# Swapping side chains on a nanobody against a MarR family regulator

The target is a MarR family winged helix-turn-helix transcriptional regulator from Desulfogranum marinum.

Target sequence: MRYDPFNSYTFFLVVAAKRVRERLHHKFLQAGYDISPEKYGMLVLLSRQEGMSQQSIADKFEISKVAAFKLITNLEKRGFVIRKPDQKDGRSKLVYLTEQGQDIYEKLIVLAQDNLNECGQGIDHEELKILKTTLRKIIDNSQK

Starting nanobody, numbered sequentially along the chain: EVQLVESGGGLVQAGGSLRLSCVASGITFGTRRMAWYRQPPGNERDWVATIGKKIILYADSVKGRFTVSRDNAKNTLYLQMNSLEPEDTATYYCWDRPHYIWGQGTLVTVSS

In silico complex, binder last:
Amino acid sequence: MRYDPFNSYTFFLVVAAKRVRERLHHKFLQAGYDISPEKYGMLVLLSRQEGMSQQSIADKFEISKVAAFKLITNLEKRGFVIRKPDQKDGRSKLVYLTEQGQDIYEKLIVLAQDNLNECGQGIDHEELKILKTTLRKIIDNSQK
Amino acid sequence: EVQLVESGGGLVQAGGSLRLSCVASGITFGTRRMAWYRQPPGNERDWVATIGKKIILYADSVKGRFTVSRDNAKNTLYLQMNSLEPEDTATYYCWDRPHYIWGQGTLVTVSS
Repeated sequence: MRYDPFNSYTFFLVVAAKRVRERLHHKFLQAGYDISPEKYGMLVLLSRQEGMSQQSIADKFEISKVAAFKLITNLEKRGFVIRKPDQKDGRSKLVYLTEQGQDIYEKLIVLAQDNLNECGQGIDHEELKILKTTLRKIIDNSQK
Repeated sequence: EVQLVESGGGLVQAGGSLRLSCVASGITFGTRRMAWYRQPPGNERDWVATIGKKIILYADSVKGRFTVSRDNAKNTLYLQMNSLEPEDTATYYCWDRPHYIWGQGTLVTVSS
């Protein structure tokens, strides 16, 4: 059997991820929201886990501390997040969602759900369940 | 000063139900965004549900089992928990975003 890079599961993962993310971004822009999928992901994280350090955010996103700092700073300048001193450790700051941040997150999650449903059109629920299980296995194997 | 007080926690058998309450003093709920979080023993605090002006959101792990609601006349936020599982064991906290405060929490223990 010959290995075909353009028919490998890794190729399909890269293409699918890129196209789904691009579609999501266009959906946000068409609705009048200038928010990248990366920034949206940060709003999602903070809506679920308020009061996170910059390092914890970097770890959860699997990005550098510098990259996390840039994303947080951009969102803070736009009024979507705020940094507050950690009362238990005065050298660190915790990141929280503001009311404006929650406002935009609640609008974006609706569009994200629409994008999810549209990209999944014609794929039955059991197929999607198997897909998620398979992707988790791939993720686990890649960390060995 | 603004205070949030959770109550209604306790020991319950798997499959059972509990209703948690969060009473606020120093503020009026109205249409404010409020949320429930929980902290399992030895783990990080995790989001459960949010109730806002137009939308109610639930974590996937509790959808269909938990219901958040509020009673503005009583200035009280509720979390109705049905079909409880041992994995729901945690200290449950009420969150008020405008003041960035937590309540002291109420412990829920679900036994098998």

Every structure and binding outcome here was computed, and none was measured.

## 1. Arg33Asn/Pro98Lys/Tyr100Phe

Of the starting design and the Arg33Asn/Pro98Lys/Tyr100Phe variant, the better predicted binder was the variant, by a wide margin.

The starting nanobody could not be placed reliably on the target, but this one could. Asn33 in CDR1 rested against the target's Gln102. In CDR3, Lys98 lay against the target's Glu99, a suitable neighbor for a positive side chain, while Phe100 covered Ile82, Lys84 and Tyr96 on the target's strands. No single swap could take the credit, and all three were carried forward as the reference, the best design so far.

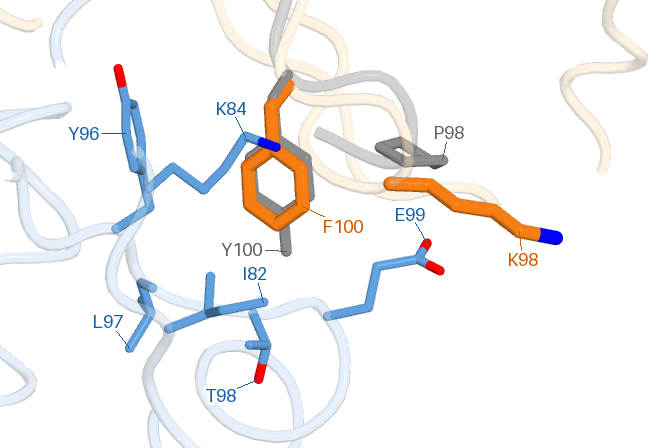
Tyr100Phe and Pro98Lys near the target's Ile82, Lys84, Tyr96 and Glu99, with old side chains in gray, new ones in orange and target residues in blue. The close-ups each come from a single predicted structure, whose polar contacts are dashed; only those that persist from model to model count as bonds in the text.

## 2. Thr50Ala

The Thr50Ala variant was predicted to leave the nanobody far less able to bind.

Thr50 in CDR2 had only grazed the target's Ser47 and Gln102, yet with alanine there the complex had no dependable arrangement. Such light contacts did not explain the loss. Threonine may have supported the nanobody's own binding surface.

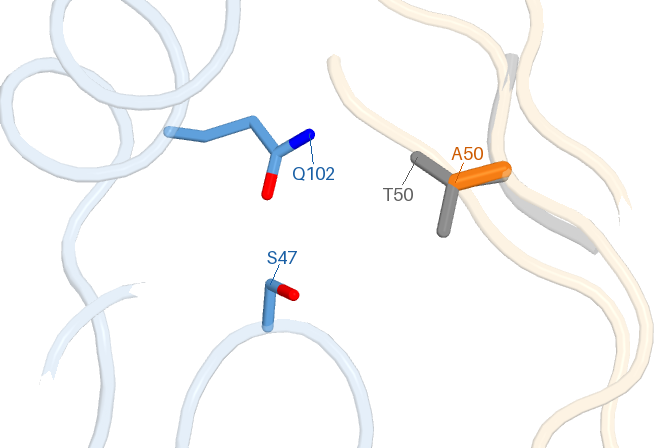
Thr50Ala beside the target's Ser47 and Gln102.

## 3. Thr50Gln/Phe100Gln

The expected effect of Thr50Gln/Phe100Gln on affinity was strongly detrimental.

Again, no clear binding mode emerged. Glutamine put a longer side chain at position 50 and replaced the ring lying on the target's Ile82, Lys84 and Tyr96 with a flexible, polar group. Since position 50 had already proved sensitive, the loss could not be pinned on the missing ring.

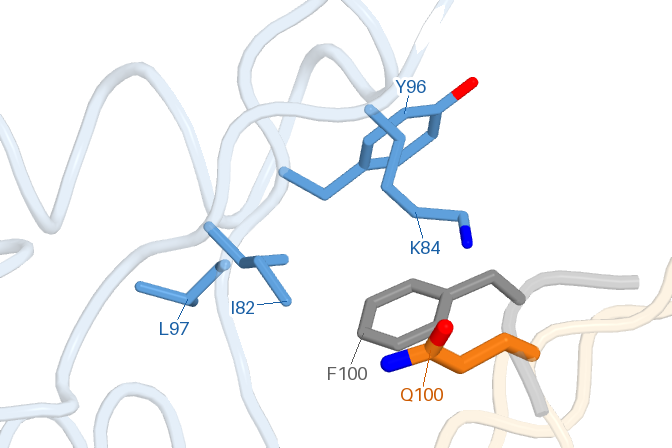
Phe100Gln, overlaid on the reference's pose, near the target's Ile82, Lys84, Tyr96 and Leu97.

## 4. Arg32His/Ile55Pro/Phe100Ser

Between the reference and Arg32His/Ile55Pro/Phe100Ser, the predictions heavily favored the reference as a binder.

Arg32 in CDR1 had brushed the target's Glu99, and Ile55 in CDR2 had leaned on its Glu106. The variant found no settled position. Histidine gave up most of the positive charge, proline constrained the backbone, and serine was too small to cover the strands as Phe100 had. Any of these could have mattered.

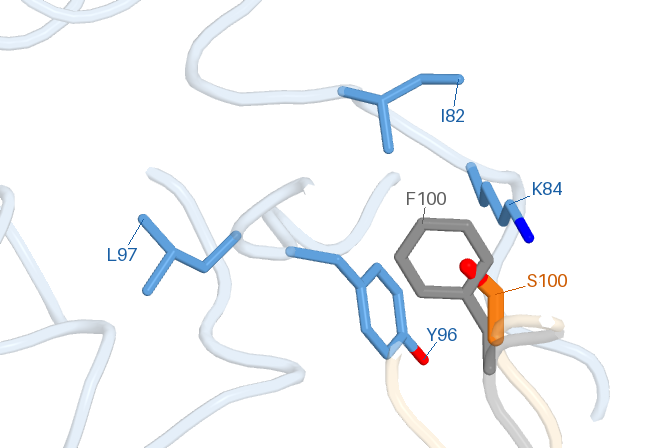
Phe100Ser near the target's Ile82, Lys84, Tyr96 and Leu97.

## 5. Met34Ser/Ile55Val/Lys98Pro

Met34Ser/Ile55Val/Lys98Pro was expected to make the nanobody much less capable of binding.

Its placement on the target became uncertain. Met34 in CDR1 had made no consistent target contact, but this position usually points into a nanobody's core, where serine could leave a cavity. Valine shortened the side chain against the target's Glu106, and the return to proline removed the lysine beside Glu99. Their separate effects remained unknown.

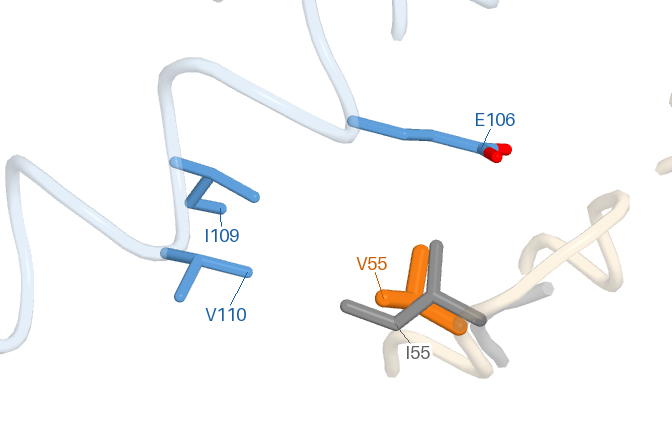
Ile55Val near the target's Glu106, Ile109 and Val110.

## 6. Arg32Asn/Thr50Val

For Arg32Asn/Thr50Val, the computed effect on affinity was a large loss.

The light contacts of Arg32 with the target's Glu99, and of Thr50 with its Ser47 and Gln102, gave way to an unresolved complex. Valine has nearly the shape of threonine but lacks the hydroxyl, as did alanine and glutamine. That group may therefore have mattered, although the loss of charge at position 32 clouded the comparison.

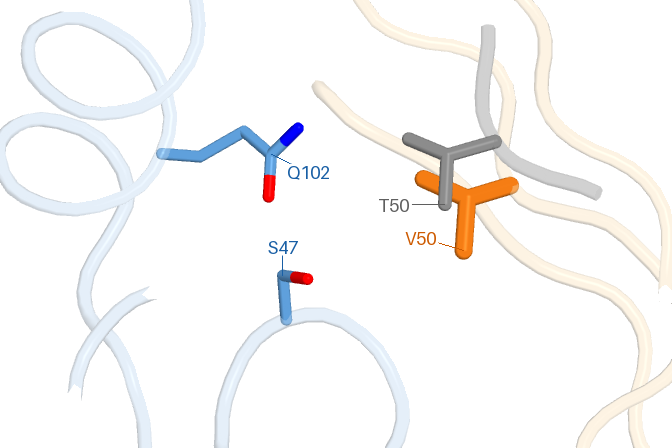
Thr50Val beside the target's Ser47 and Gln102.

## 7. Asn33His

Of the reference and the Asn33His variant, neither was clearly the better predicted binder.

Where asparagine had simply rested on the target's Gln102, histidine also pressed against Glu99 and Asp103, and it hydrogen bonded to Glu99, Asp103 and Glu106. Meanwhile, the backbone of the nanobody's Lys53 lost its hydrogen bond to Glu106. The gains and loss may have canceled, and exposed hydrogen bonds often add little because they replace bonds to water. Asn33 stayed.

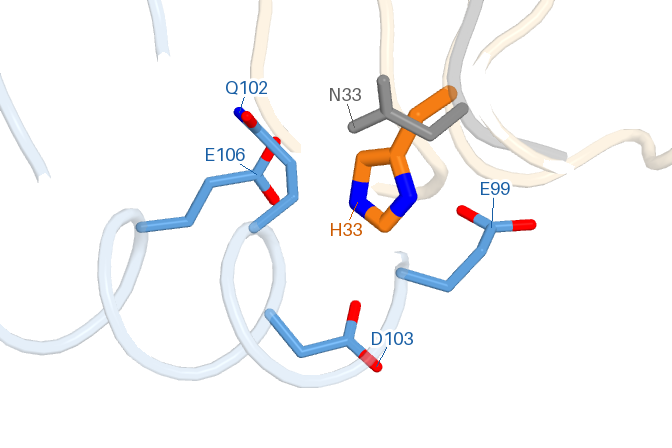
Asn33His among the target's Glu99, Gln102, Asp103 and Glu106.

## 8. Arg97Lys

The Arg97Lys variant was modelled as leaving the nanobody less able to bind.

Arg97 in CDR3 had formed a salt bridge with the target's Glu50, hydrogen bonded to Gln102 and the backbone of Leu97, and lain along Leu97, Thr98, Glu99 and Gln102. Lysine kept only the salt bridge and the packing on Gln102. The nanobody also lost the Lys53 backbone bond to Glu106 and the contact of Trp102 with Glu50. Charge alone seemed insufficient: arginine's flat guanidinium group can donate hydrogen bonds in several directions at once.

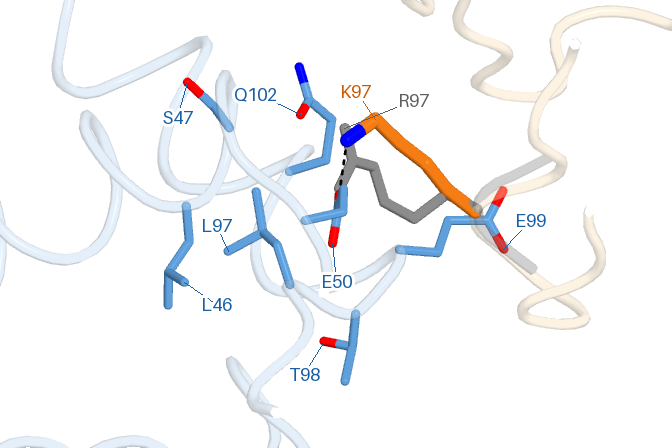
Arg97Lys near the target's Glu50, Leu97, Thr98, Glu99 and Gln102.

## 9. Lys54Tyr

The predicted effect of Lys54Tyr on affinity was strongly beneficial.

Lys54 in CDR2 had scarcely reached the target's Glu106. Tyrosine settled against Asp103, Glu106 and Lys107, and the backbones of both Tyr54 and the neighboring Ile55 now hydrogen bonded to Glu106. The nanobody's Lys53 gave up a salt bridge with Asp103. A broad ring probably covered this stretch of helix better than a flexible lysine and helped seat the loop. This variant became the reference.

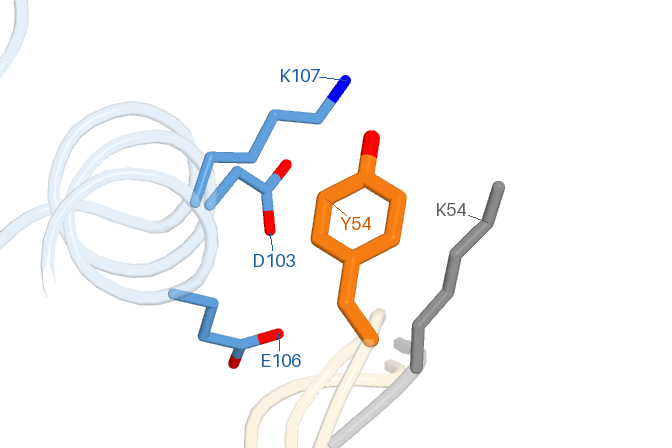
Lys54Tyr beside the target's Asp103, Glu106 and Lys107.

## 10. Tyr54Met/Arg97Lys

Of the reference and Tyr54Met/Arg97Lys, the reference was by far the stronger binder in the predictions.

Met54 kept the backbone bond to the target's Glu106 but packed only against Lys107, and Ile55 lost its backbone bond. Lys97 retained just its contact with the target's Gln102, without even the Glu50 salt bridge. New salt bridges, from the nanobody's Arg32 to Glu99 and Lys53 to Asp103, did not make up the difference. Arg97Lys had already hurt on its own, so methionine's share was uncertain.

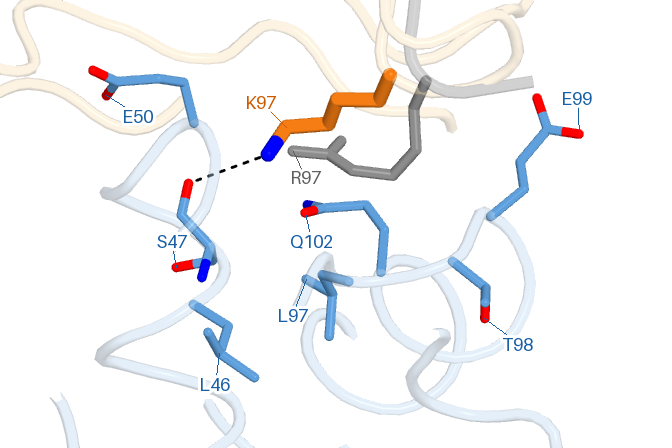
Arg97Lys near the target's Ser47, Glu50, Leu97 and Gln102.

## 11. Asn33Arg/Tyr54Arg/Leu57Asn

Asn33Arg/Tyr54Arg/Leu57Asn was predicted to leave the nanobody with far less ability to bind.

No trustworthy complex was obtained. The swaps put a long side chain back beside the target's Gln102, removed the ring from Asp103, Glu106 and Lys107, and replaced CDR2's hydrophobic contact with the target's Tyr105 with a polar amide. The culprit was not isolated, but adding positive charge near an acidic helix was evidently no guarantee of a gain.

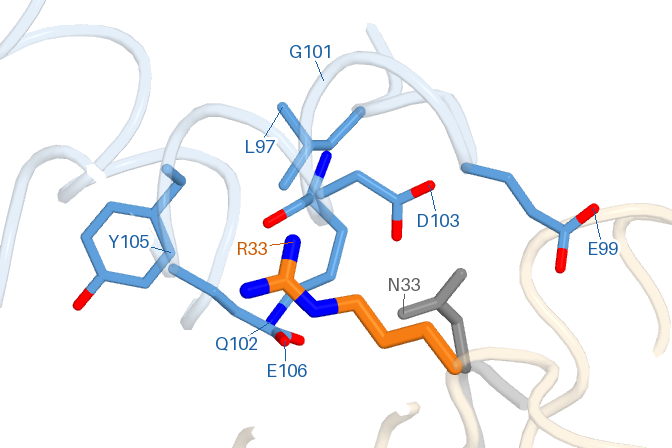
Asn33Arg, overlaid on the reference's pose, near the target's Glu99, Gln102, Asp103 and Glu106.

## 12. Tyr54Phe

Essentially no effect on affinity was expected from Tyr54Phe.

Phenylalanine reproduced tyrosine's packing against the target's Asp103, Glu106 and Lys107, along with the backbone bond to Glu106. This suggested that the ring did the work and the hydroxyl was dispensable. The reference kept Tyr54.

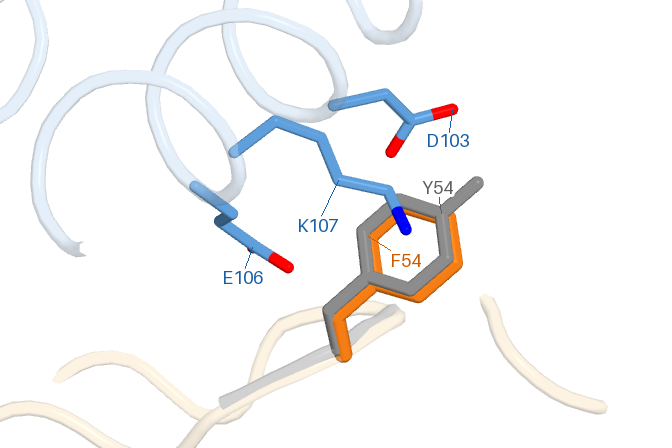
Tyr54Phe beside the target's Asp103, Glu106 and Lys107.

## 13. Asn33Gly/Phe100Tyr

Set against the reference, Asn33Gly/Phe100Tyr was the better predicted binder.

Gly33 had only a faint contact with the target's Gln102, but the neighboring Arg32 now packed against Glu99 and Asp103 and formed a salt bridge with Asp103. Tyr100 held the contacts with the target's Ile82, Lys84 and Tyr96 and extended them to Thr98. Glycine may have let CDR1 settle closer, though neither swap was tested alone.

Both were carried into the new reference. Since tyrosine was the original residue at position 100, the first variant's gain had probably come from position 33, position 98 or both.

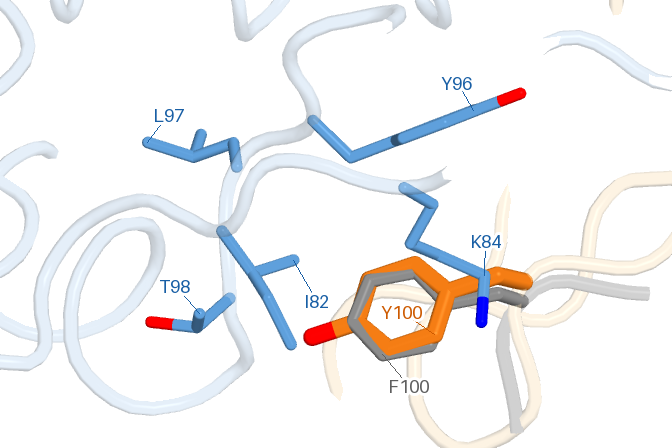
Phe100Tyr near the target's Ile82, Lys84, Tyr96 and Thr98.

## 14. Thr31Pro/Arg32Phe

Thr31Pro/Arg32Phe was computed to make the nanobody less able to bind.

Thr31 in CDR1 had made no lasting target contact, and proline only skimmed Glu99. Phe32 lay against the target's Glu99, Gln102 and Asp103 but could not keep arginine's salt bridge. The nanobody's Leu57 gained a contact with Ile109, while Lys53 and Tyr54 came away from Asp103, and framework Tyr37 lost its hydrogen bond to the backbone of the target's Ser47. These scattered changes suggested that the whole nanobody had shifted, through either swap or both.

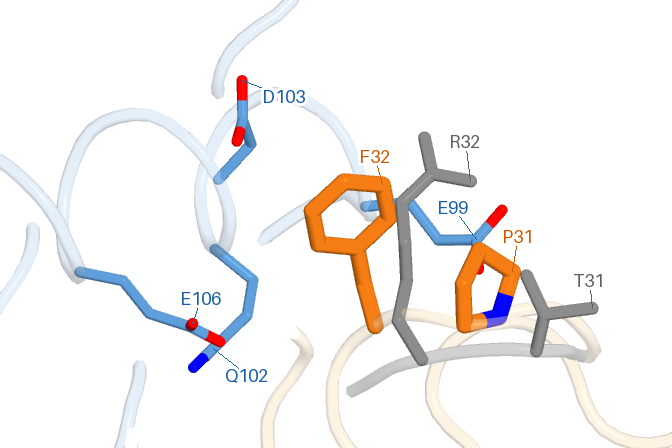
Arg32Phe and Thr31Pro near the target's Glu99, Gln102, Asp103 and Glu106.

## 15. Thr31Gly/Tyr100Gly

The modelled effect of Thr31Gly/Tyr100Gly on affinity was severely detrimental.

The nanobody no longer had a well-defined place on the target. Thr31 had no regular contact to lose, whereas Tyr100 had covered the target's Ile82, Lys84, Tyr96 and Thr98. The missing ring was the likelier cause, although glycine could also have loosened either loop.

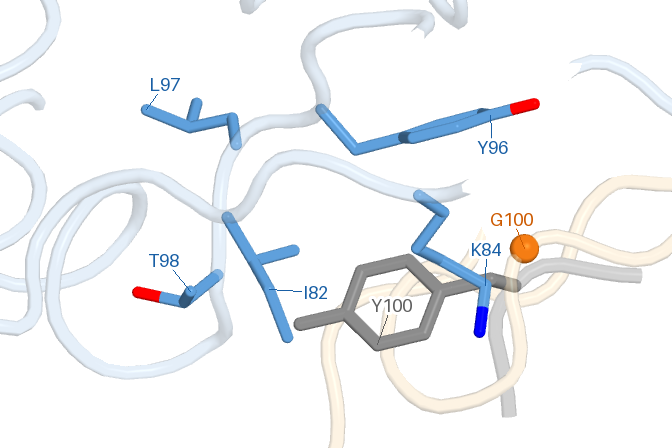
Tyr100Gly, overlaid on the reference's pose, near the target's Ile82, Lys84, Tyr96 and Thr98.

## What this target wants from a binder

The best design overall was variant 13, which differed from the start by Arg33Gly/Lys54Tyr/Pro98Lys. It had a confidently modelled interface and was predicted to bind far better than the starting nanobody.

Final sequence: EVQLVESGGGLVQAGGSLRLSCVASGITFGTRGMAWYRQPPGNERDWVATIGKYIILYADSVKGRFTVSRDNAKNTLYLQMNSLEPEDTATYYCWDRKHYIWGQGTLVTVSS

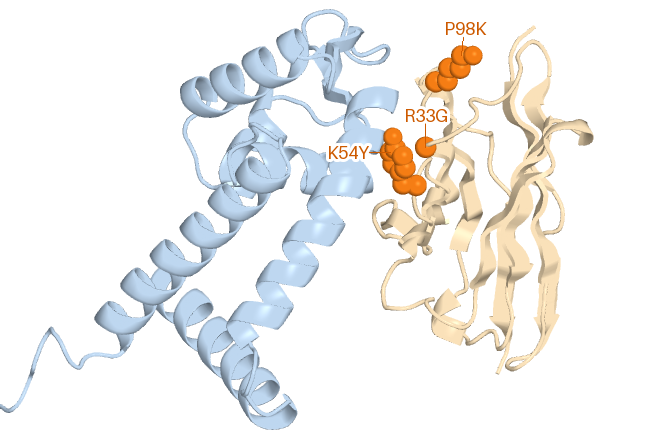
The whole final complex, with the target in pale blue, the nanobody in pale orange and the side chains that differ from the start as orange spheres.

The predictions favored an aromatic ring at nanobody position 54, either tyrosine or phenylalanine, against the target's Asp103, Glu106 and Lys107, with the CDR2 backbone bonded to Glu106. They also favored arginine at position 97, linking the target's Glu50, Gln102 and Leu97 backbone. A ring at position 100, over the target's Ile82, Lys84 and Tyr96, appeared important too, though it was only ever removed alongside other swaps.

With less direct support, they favored the positive Arg32 and Lys98 beside the target's Asp103 and Glu99, and the hydrophobic Ile55 and Leu57 against its Glu106 and Tyr105. Position 33 accommodated glycine, asparagine or histidine. The nanobody's Tyr37, Trp47, Trp95 and Trp102, never varied, completed the interface around the target's Ser47, Arg48, Glu50 and Tyr96.

The predictions argued against replacing the nanobody's Thr50, however slight its contacts looked, against substituting lysine for Arg97, and against combinations that removed either ring. They gave no reason to chase extra hydrogen bonds or salt bridges at the expense of the CDR2 backbone's hold on Glu106.